Student: The target is UPF0310 protein ZPR_1565: MKERGVQYWIIVASKDHVENGVGQGIAQACHGKVTPLKRMKKGDLVIYYSSKQTFGKPEKCQEFTALGKVSDDEIYQQQVSEDFCPSRRNIEFLQCKDTSILPLIDDLQFIQNKKRWGYPFRFGMLEINKHDFDLISSQMLQ

The starting minibinder is: QYGIYDNASLDEILRLARERAAGYREAALRGGDDAFDFEEMSELRSAAIRQVRREKRRGEDVEAASRRLRATFEEAMSQIRDVDRELQ

The predicted pose of the binder on its target:
């Protein structure tokens, strides 16, 4: 019986939300829904992509803005307000630098339509292969 | 920093959702990652749900509001899917 290998994930969030999550060592995806988080396992690797600088504002970011490892298999809810209790996971974030997607677009295999290169990000979370992960993370870890 | 729509009425939230979906075709034709702000649409939906919950906690009958909420976001997503199908 073969064990599941490490999988590689991109989570989409505005840069300000990424910074808040990094400061707390947590991930949430798709406005705190549990289903995307259940796809991950301890030891998986995660990259955040940020299209915008600030949630709800138009200023572009277009960068990969965080890199981390899923540190355990716990998924938990945490009440933020009366009406918001998102699901979260613990992430060990690595020091990295923000890295523009623009020079990488042509080499990223998960981007099949280079004219509409943002399309894979519209669903908030996607799995990528090791080639694409290494391409992005090598730039982020310089 | 979710909650940027918490001071908006349900009607305003639903109008914004319809406007964002109506603008999707032009955004998709521009290309890049301008096509759709998935995070904002998700927050509009969450904010609408929070408004309906507040109305219910006040003892109001929310069946019509809940139906409008569901219909609005179902139509918005249907419009987006239709554009994507057309542009493939």
């Amino acid at each position: 019986m073969k064990e599941r290998g490490v999988q590689y994930w991109i989570i989409v969030a505005s840069k300000d939300h990424v910074e808040n999550g990094v400061g707390q060592g947590i991930a949430q995806a798709c406005h705190g829904k549990v289903t995307p988080l259940k796809r991950m396992k301890k030891g998986d690797l995660v990259i955040y992509y940020s299209s915008k600088q600030t949630f709800g504002k138009p200023e572009k970011c277009q960068e990969f803005t965080a890199l981390g490892k899923v540190s355990d298999d716990e998924i938990y809810q945490q009440q933020v307000s009366e009406d918001f209790c998102p699901s979260r996971r613990n992430i060990e974030f690595l020091q990295c630098k923000d890295t523009s997607i623009l020079p990488l677009i042509d080499d990223l295999q998960f981007i099949q339509n280079k004219k509409r290169w943002g399309y894979p990000f519209r669903f908030g979370m996607l799995e990528i292969n090791k080639h694409d992960f290494d391409l992005i993370s090598s730039q982020m870890l310089q | 920093q979710y909650g940027i729509y918490d001071n908006a009425s349900l009607d305003e939230i639903l109008r914004l959702a319809r406007e964002r979906a109506a603008g999707y075709r032009e955004a998709a034709l521009r290309g890049g990652d301008d096509a759709f702000d998935f995070e904002e649409m998700s927050e509009l939906r969450s904010a609408a749900i929070r408004q309906v919950r507040r109305e219910k906690r006040r003892g109001e009958d929310v069946e019509a509001a809940s139906r409008r909420l569901r219909a609005t976001f179902e139509e918005a997503m249907s419009q987006i899917r239709d554009v994507d199908r057309e542009l493939q």

All structures and binding effects here are predicted rather than measured.

The first trial makes G3L and S42A. The binder's loop residue Gly3 has no steady contact, and helical Ser42 rests on target His31. Should I worry about binding?

Tutor: No, predicted binding is about the same, so the starting design stays. Ala42 still rests on His31, and Leu3 finds no lasting partner.

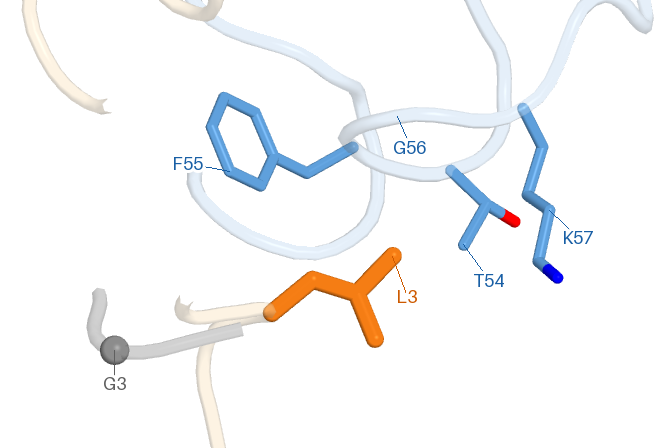
G3L near target Thr54, Phe55, Gly56 and Lys57, with the old binder laid onto the new pose, the old side chain gray, the new orange and target residues blue. These views use one predicted model apiece and draw its polar contacts as dashes; the text counts only contacts that most of the models share.

Student: Next come I4L and A35P, both in loops. Ile4 packs against target Phe55, while Ala35 has no regular partner. Is affinity gained or lost?

Tutor: It is predicted to rise, making this the best design so far. Leu4 keeps Phe55, and binder Gly32 adds a backbone hydrogen bond to target Trp117. Pro35 makes no steady contact but may stiffen its loop, though neither change can be credited alone.

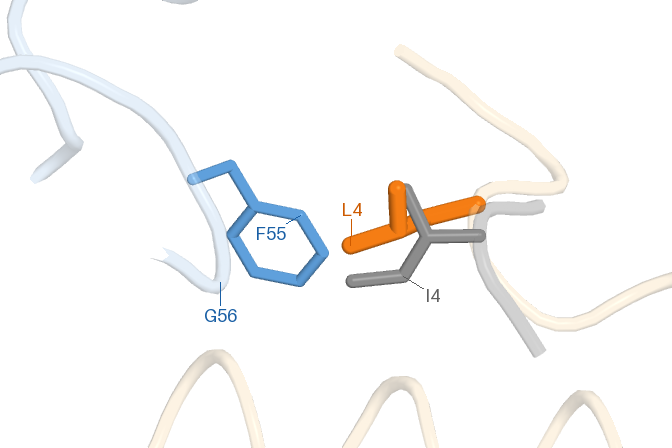
I4L beside target Phe55 and Gly56.

Student: Do D33A and F38M raise binding? Loop residue Asp33 hydrogen-bonds to target Tyr49, Ser51 and Gln62 and touches Trp117. Helical Phe38 lies against target Arg122 and Phe123.

Tutor: No, predicted binding falls sharply. Ala33 keeps Trp117 and bonds to target Gly118 through its backbone, but cannot make aspartate's side-chain bonds. Met38 holds only Arg122. Either loss could matter.

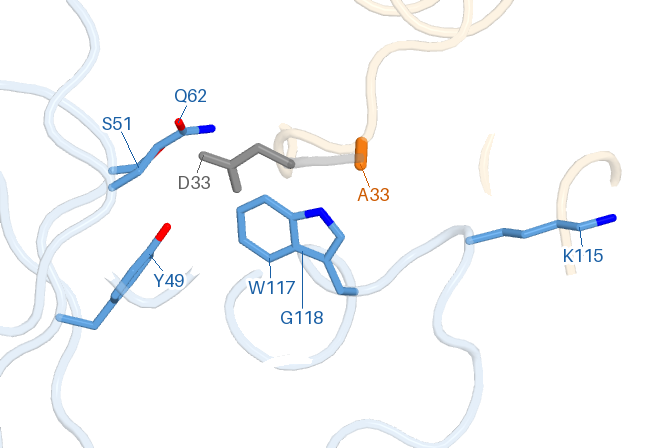
D33A among target Tyr49, Ser51, Gln62 and Trp117.

Student: Is D33F with F36L favourable? Asp33 has those same partners, and Phe36, in its loop, leans on target Arg122.

Tutor: It is predicted to be very unfavourable, with no reliable placement on the target. A bulky ring probably suits Asp33's polar site poorly, though F36L may contribute.

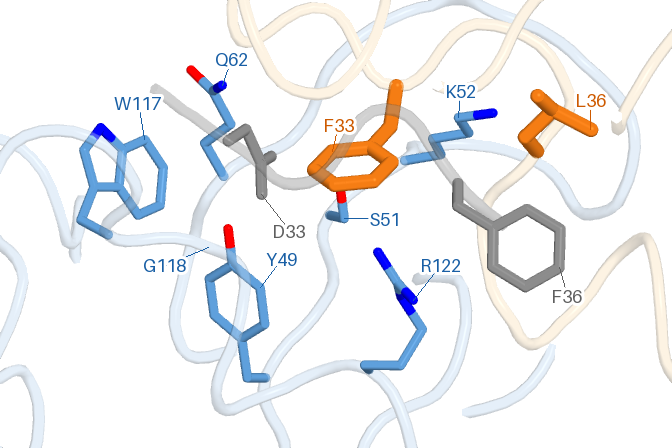
D33F and F36L laid onto the earlier pose, near target Tyr49, Ser51, Gln62 and Arg122.

Student: Do L29I and R57N improve on the best design so far? Leu29, in the first helix, has no steady contact. Arg57, in the second, grazes target Glu82 and Asp83.

Tutor: No, expected binding declines greatly, and the pose is uncertain. Such sparse contacts don't explain it.

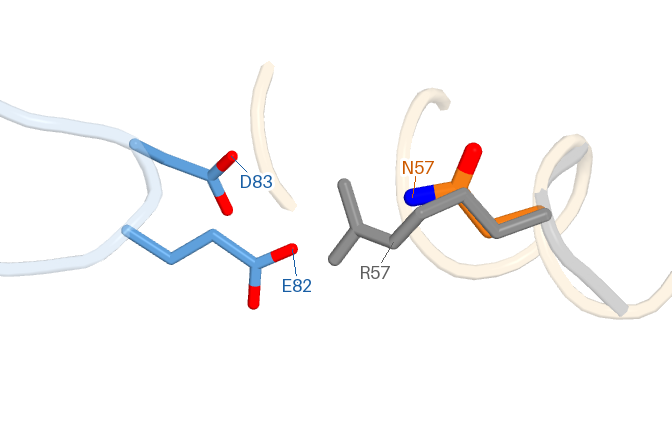
R57N laid onto the earlier pose, near target Glu82 and Asp83.

Student: Should Q1L and G32S concern me? Terminal Gln1 hydrogen-bonds to target Asn20, and Gly32's backbone bonds to the backbones of target Lys115, Trp117 and Gly118.

Tutor: Yes, binding is predicted to worsen greatly. Leu1 settles against target Asp16 and His17, while Ser32 swaps those backbone bonds for one to target Arg116. The loop may need glycine's flexibility, but Q1L clouds the attribution.

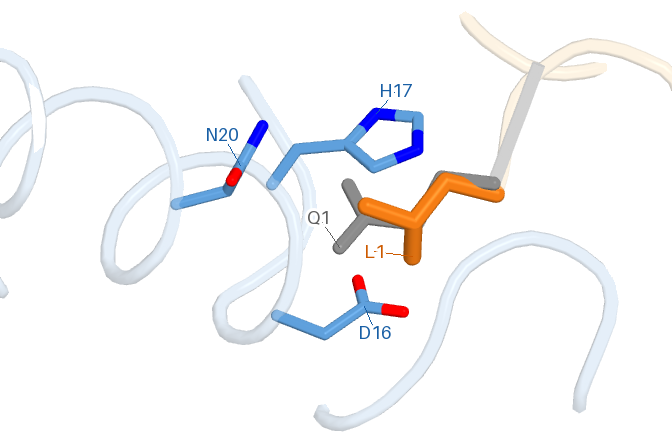
Q1L near target Asp16, His17 and Asn20.

Student: How do you assess D37K with E43V? Loop residue Asp37 forms a salt bridge with target Lys52. Helical Glu43 hydrogen-bonds to target His31 and packs against it and Phe55.

Tutor: A large loss of affinity is likely, and no convincing pose emerges. Lysine could repel Lys52, and valine's side chain cannot hydrogen-bond.

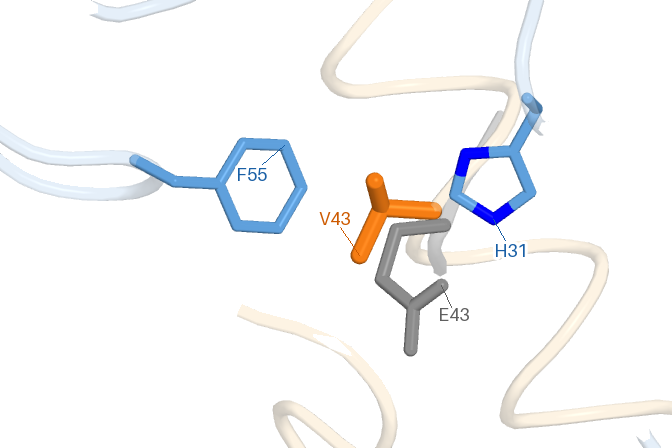
E43V laid onto the earlier pose, beside target His31 and Phe55.

Student: Tell me whether L4S and G32Y raise binding. Leu4 sits on target Phe55, and Gly32 makes its backbone bonds.

Tutor: They lower predicted binding steeply, leaving the pose unresolved. Serine gives up a hydrophobic contact, and tyrosine may crowd the close backbone approach.

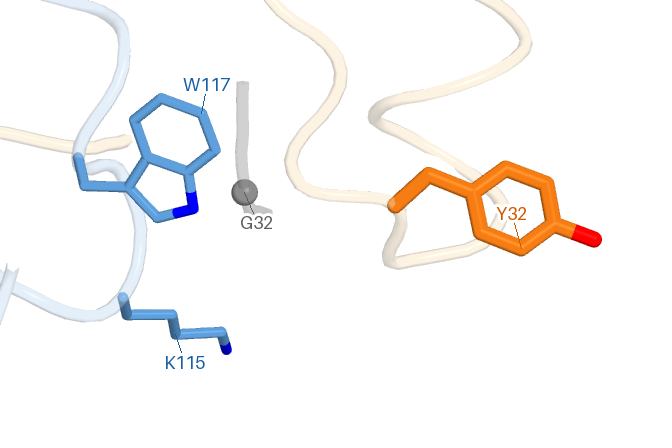
G32Y laid onto the earlier pose, near target Lys115 and Trp117.

Student: Is E43L alone favourable? It replaces the glutamate that bonds to target His31 and touches Phe55.

Tutor: No, it is strongly unfavourable in the prediction. Leu43 packs only against His31, the binder shifts, and its Asp37 loses target Lys52. Hydrophobic contact apparently cannot replace the hydrogen bond.

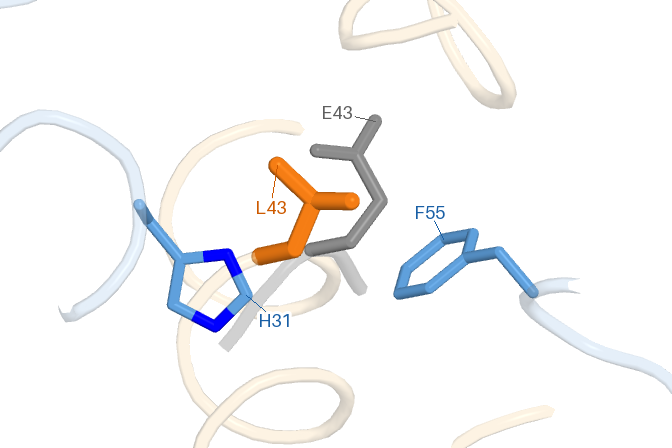
E43L beside target His31 and Phe55.

Student: How do E39R and I80R compare with the best design so far? Helical Glu39 hydrogen-bonds to target His17 and touches Phe55. Ile80, in the third helix, brushes target Arg122.

Tutor: Predicted binding is far weaker, with no dependable pose. Both add positive charge near a target face rich in basic residues, a plausible cause.

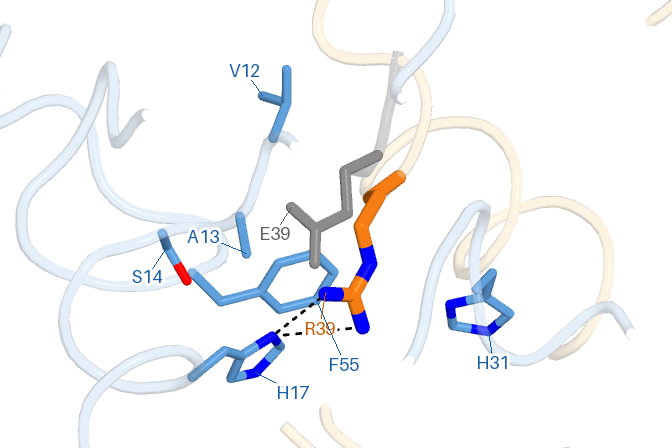
E39R laid onto the earlier pose, near target His17, His31 and Phe55.

Student: Is F38D a worry? Phe38 covers target Arg122 and Phe123.

Tutor: Yes, modelled binding worsens. Asp38 forms a salt bridge with Arg122 but loses Phe123. The pose shifts, and binder Gly32 loses its bonds to target Lys115 and Trp117. The charge pair seemingly doesn't repay the lost hydrophobic packing.

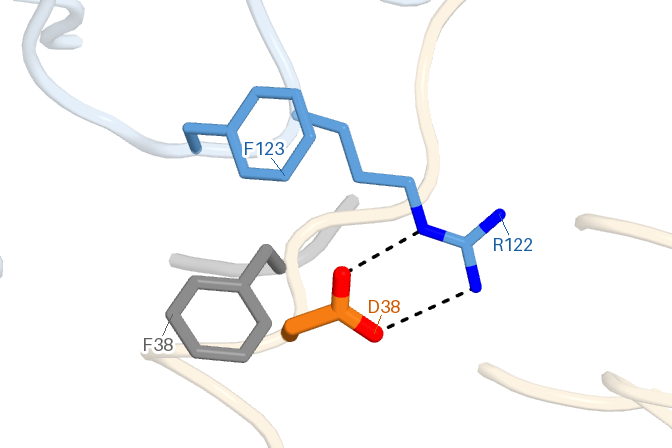
F38D beside target Arg122 and Phe123.

Student: Would G3L by itself gain or lose affinity? Gly3 still has no steady partner.

Tutor: It likely gains, and becomes the best design so far. Leu3 packs against target Asp83 and Phe84, and binder Tyr2 reaches target Val80, which probably secures the binder's N-terminus. The first trial showed no such packing, but it included S42A and lacked I4L and A35P, so context seems to matter.

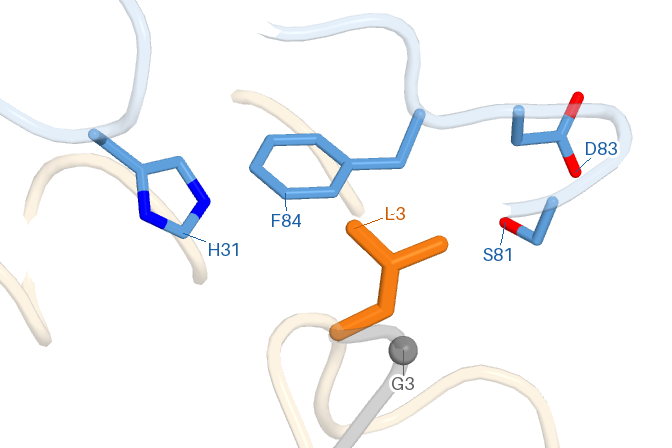
G3L near target His31, Ser81, Asp83 and Phe84.

Student: Do E39A and E43R raise binding? Glu39 now packs against target His31 and Phe55, while Glu43 bonds to His31 and touches Phe55.

Tutor: No, computed binding drops a long way. Ala39 hardly reaches His31, and Arg43 keeps only Phe55. Losing both glutamates probably loosens the hold on that histidine.

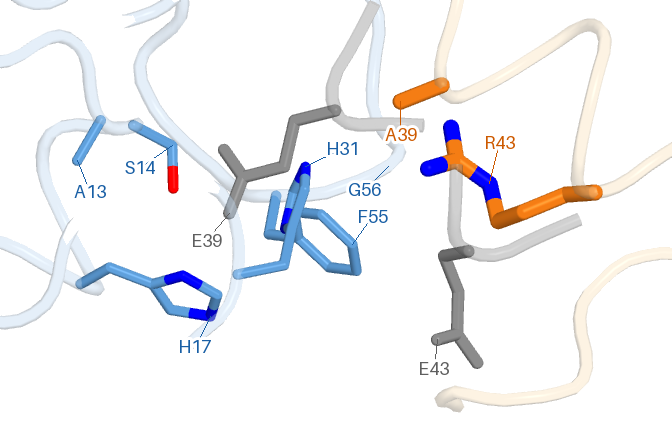
E39A and E43R near target His17, His31 and Phe55.

Student: Are D37W and E39S favourable? Asp37 pairs with target Lys52, and Glu39 lies against target His31 and Phe55.

Tutor: No, they are predicted to be very harmful, and the binder shifts. Trp37 finds no steady partner, and Ser39 only skims His31. The lost salt bridge and shorter reach may both count.

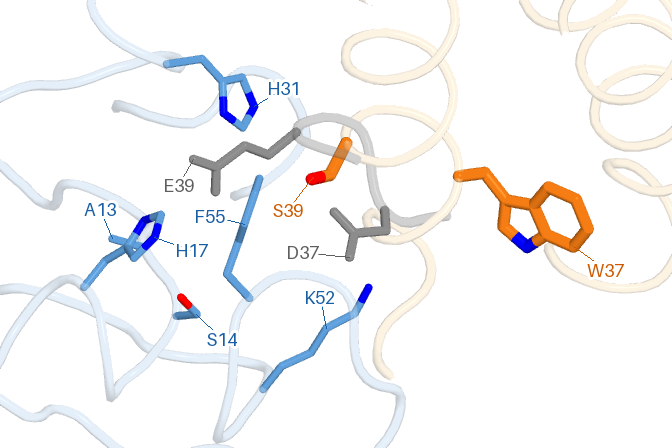
E39S and D37W near target His31, Lys52 and Phe55.

Student: Do F36D and E40M improve on the best design so far? Phe36 rests on target Arg122, and helical Glu40 grazes target Phe55 and Gly56.

Tutor: No, predicted binding declines. Met40 just brushes Gly56. Asp36 leaves Arg122 and pairs with target Lys52, which binder Asp37 loses, so packing may be sacrificed merely to relocate a salt bridge.

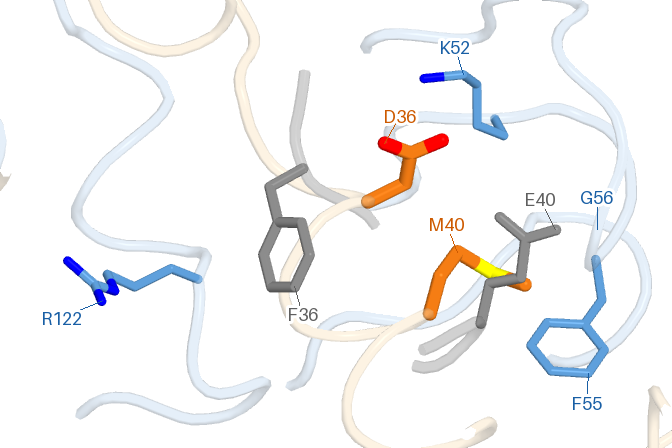
F36D and E40M near target Lys52, Phe55, Gly56 and Arg122.

Student: Should I worry about F38M with R81D? Phe38 contacts target Arg122 and Phe123, and Arg81, in the third helix, has no steady contact.

Tutor: No, binding is expected to improve, giving a new best design so far. Met38 keeps both partners, and binder Asp84 gains packing against target Tyr119. Asp81 has no steady contact, though its charge may suit this basic surface. Credit cannot be divided, but methionine's fit here suggests D33A was the main trouble in their earlier pairing.

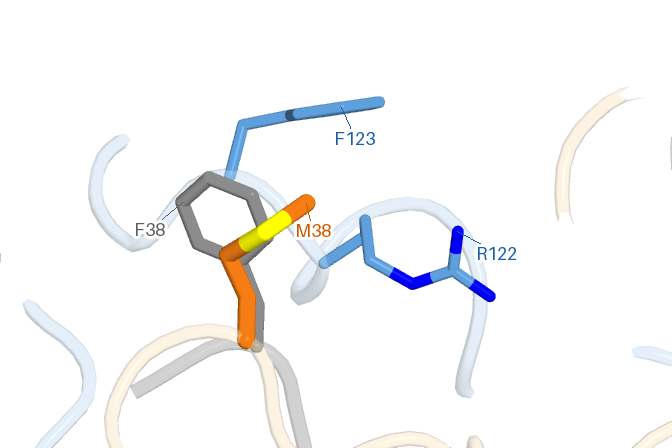
F38M beside target Arg122 and Phe123.

Student: What is your assessment of D34N? Loop residue Asp34 packs against target Gly118 and forms a salt bridge with Arg122.

Tutor: It likely loses much affinity. Asn34 only skims target Ser51 and Gly118, and binder Leu3 loses its packing. Asparagine is similar in size but neutral, so the charge appears important.

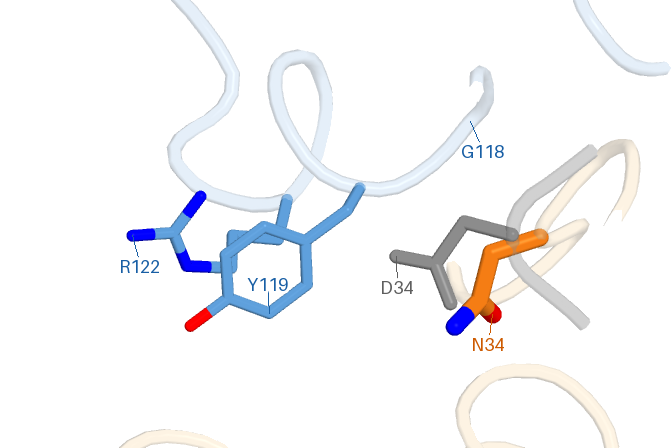
D34N near target Gly118, Tyr119 and Arg122.

Student: Does D37N raise binding? Asp37 makes the salt bridge with target Lys52.

Tutor: No, predicted binding falls sharply. Asn37 has no lasting contact, binder Asp34 and Phe36 lose target Arg122, and Met38 loses target Phe123. The bridge probably helps position the whole loop.

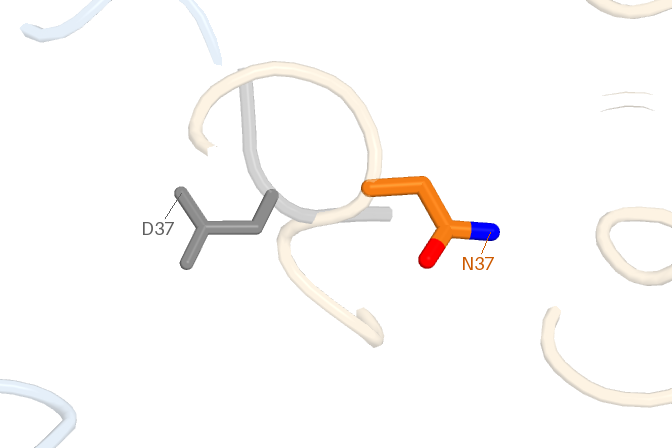
D37N, with the old binder laid onto the new pose and no target residue close enough to draw.

Student: Which design is best overall, and what does this target want?

Tutor: The best carries G3L, I4L, A35P, F38M and R81D. It has a confidently modelled interface and far better predicted binding than the start: QYLLYDNASLDEILRLARERAAGYREAALRGGDDPFDMEEMSELRSAAIRQVRREKRRGEDVEAASRRLRATFEEAMSQIDDVDRELQ

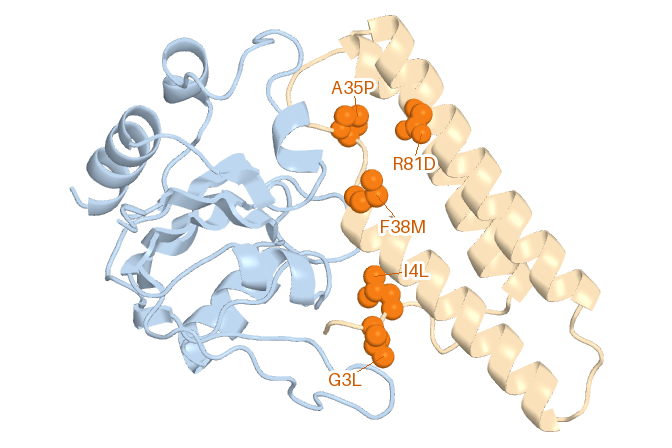
The final complex, with the target pale blue, the binder pale orange and side chains that differ from the start as orange spheres.

Tutor: The predictions favor an acidic binder loop, with Asp33 bonding to target Tyr49, Ser51 and Gln62, Asp34 pairing with target Arg122, and Asp37 with target Lys52. Just before these, they favor glycine at position 32 for backbone bonds to target Lys115, Trp117 and Gly118. The binder's Glu39 and Glu43 hold target His31 and Phe55. Its Tyr24 and Asp84 engage target Arg116 and Arg122, though neither is varied here.

Hydrophobic side chains suit the neighbouring patches: binder Leu3 on target Phe84, Leu4 on target Phe55, Phe36 on target Arg122, and methionine or phenylalanine at position 38 on target Arg122 and Phe123.

The clearest things to avoid are neutralizing Asp34 or Asp37, putting leucine at 43, and putting aspartate at 38. Paired changes also warn, less directly, against enlarging Gly32, replacing Asp33 or Glu39, and adding positive charge at the interface.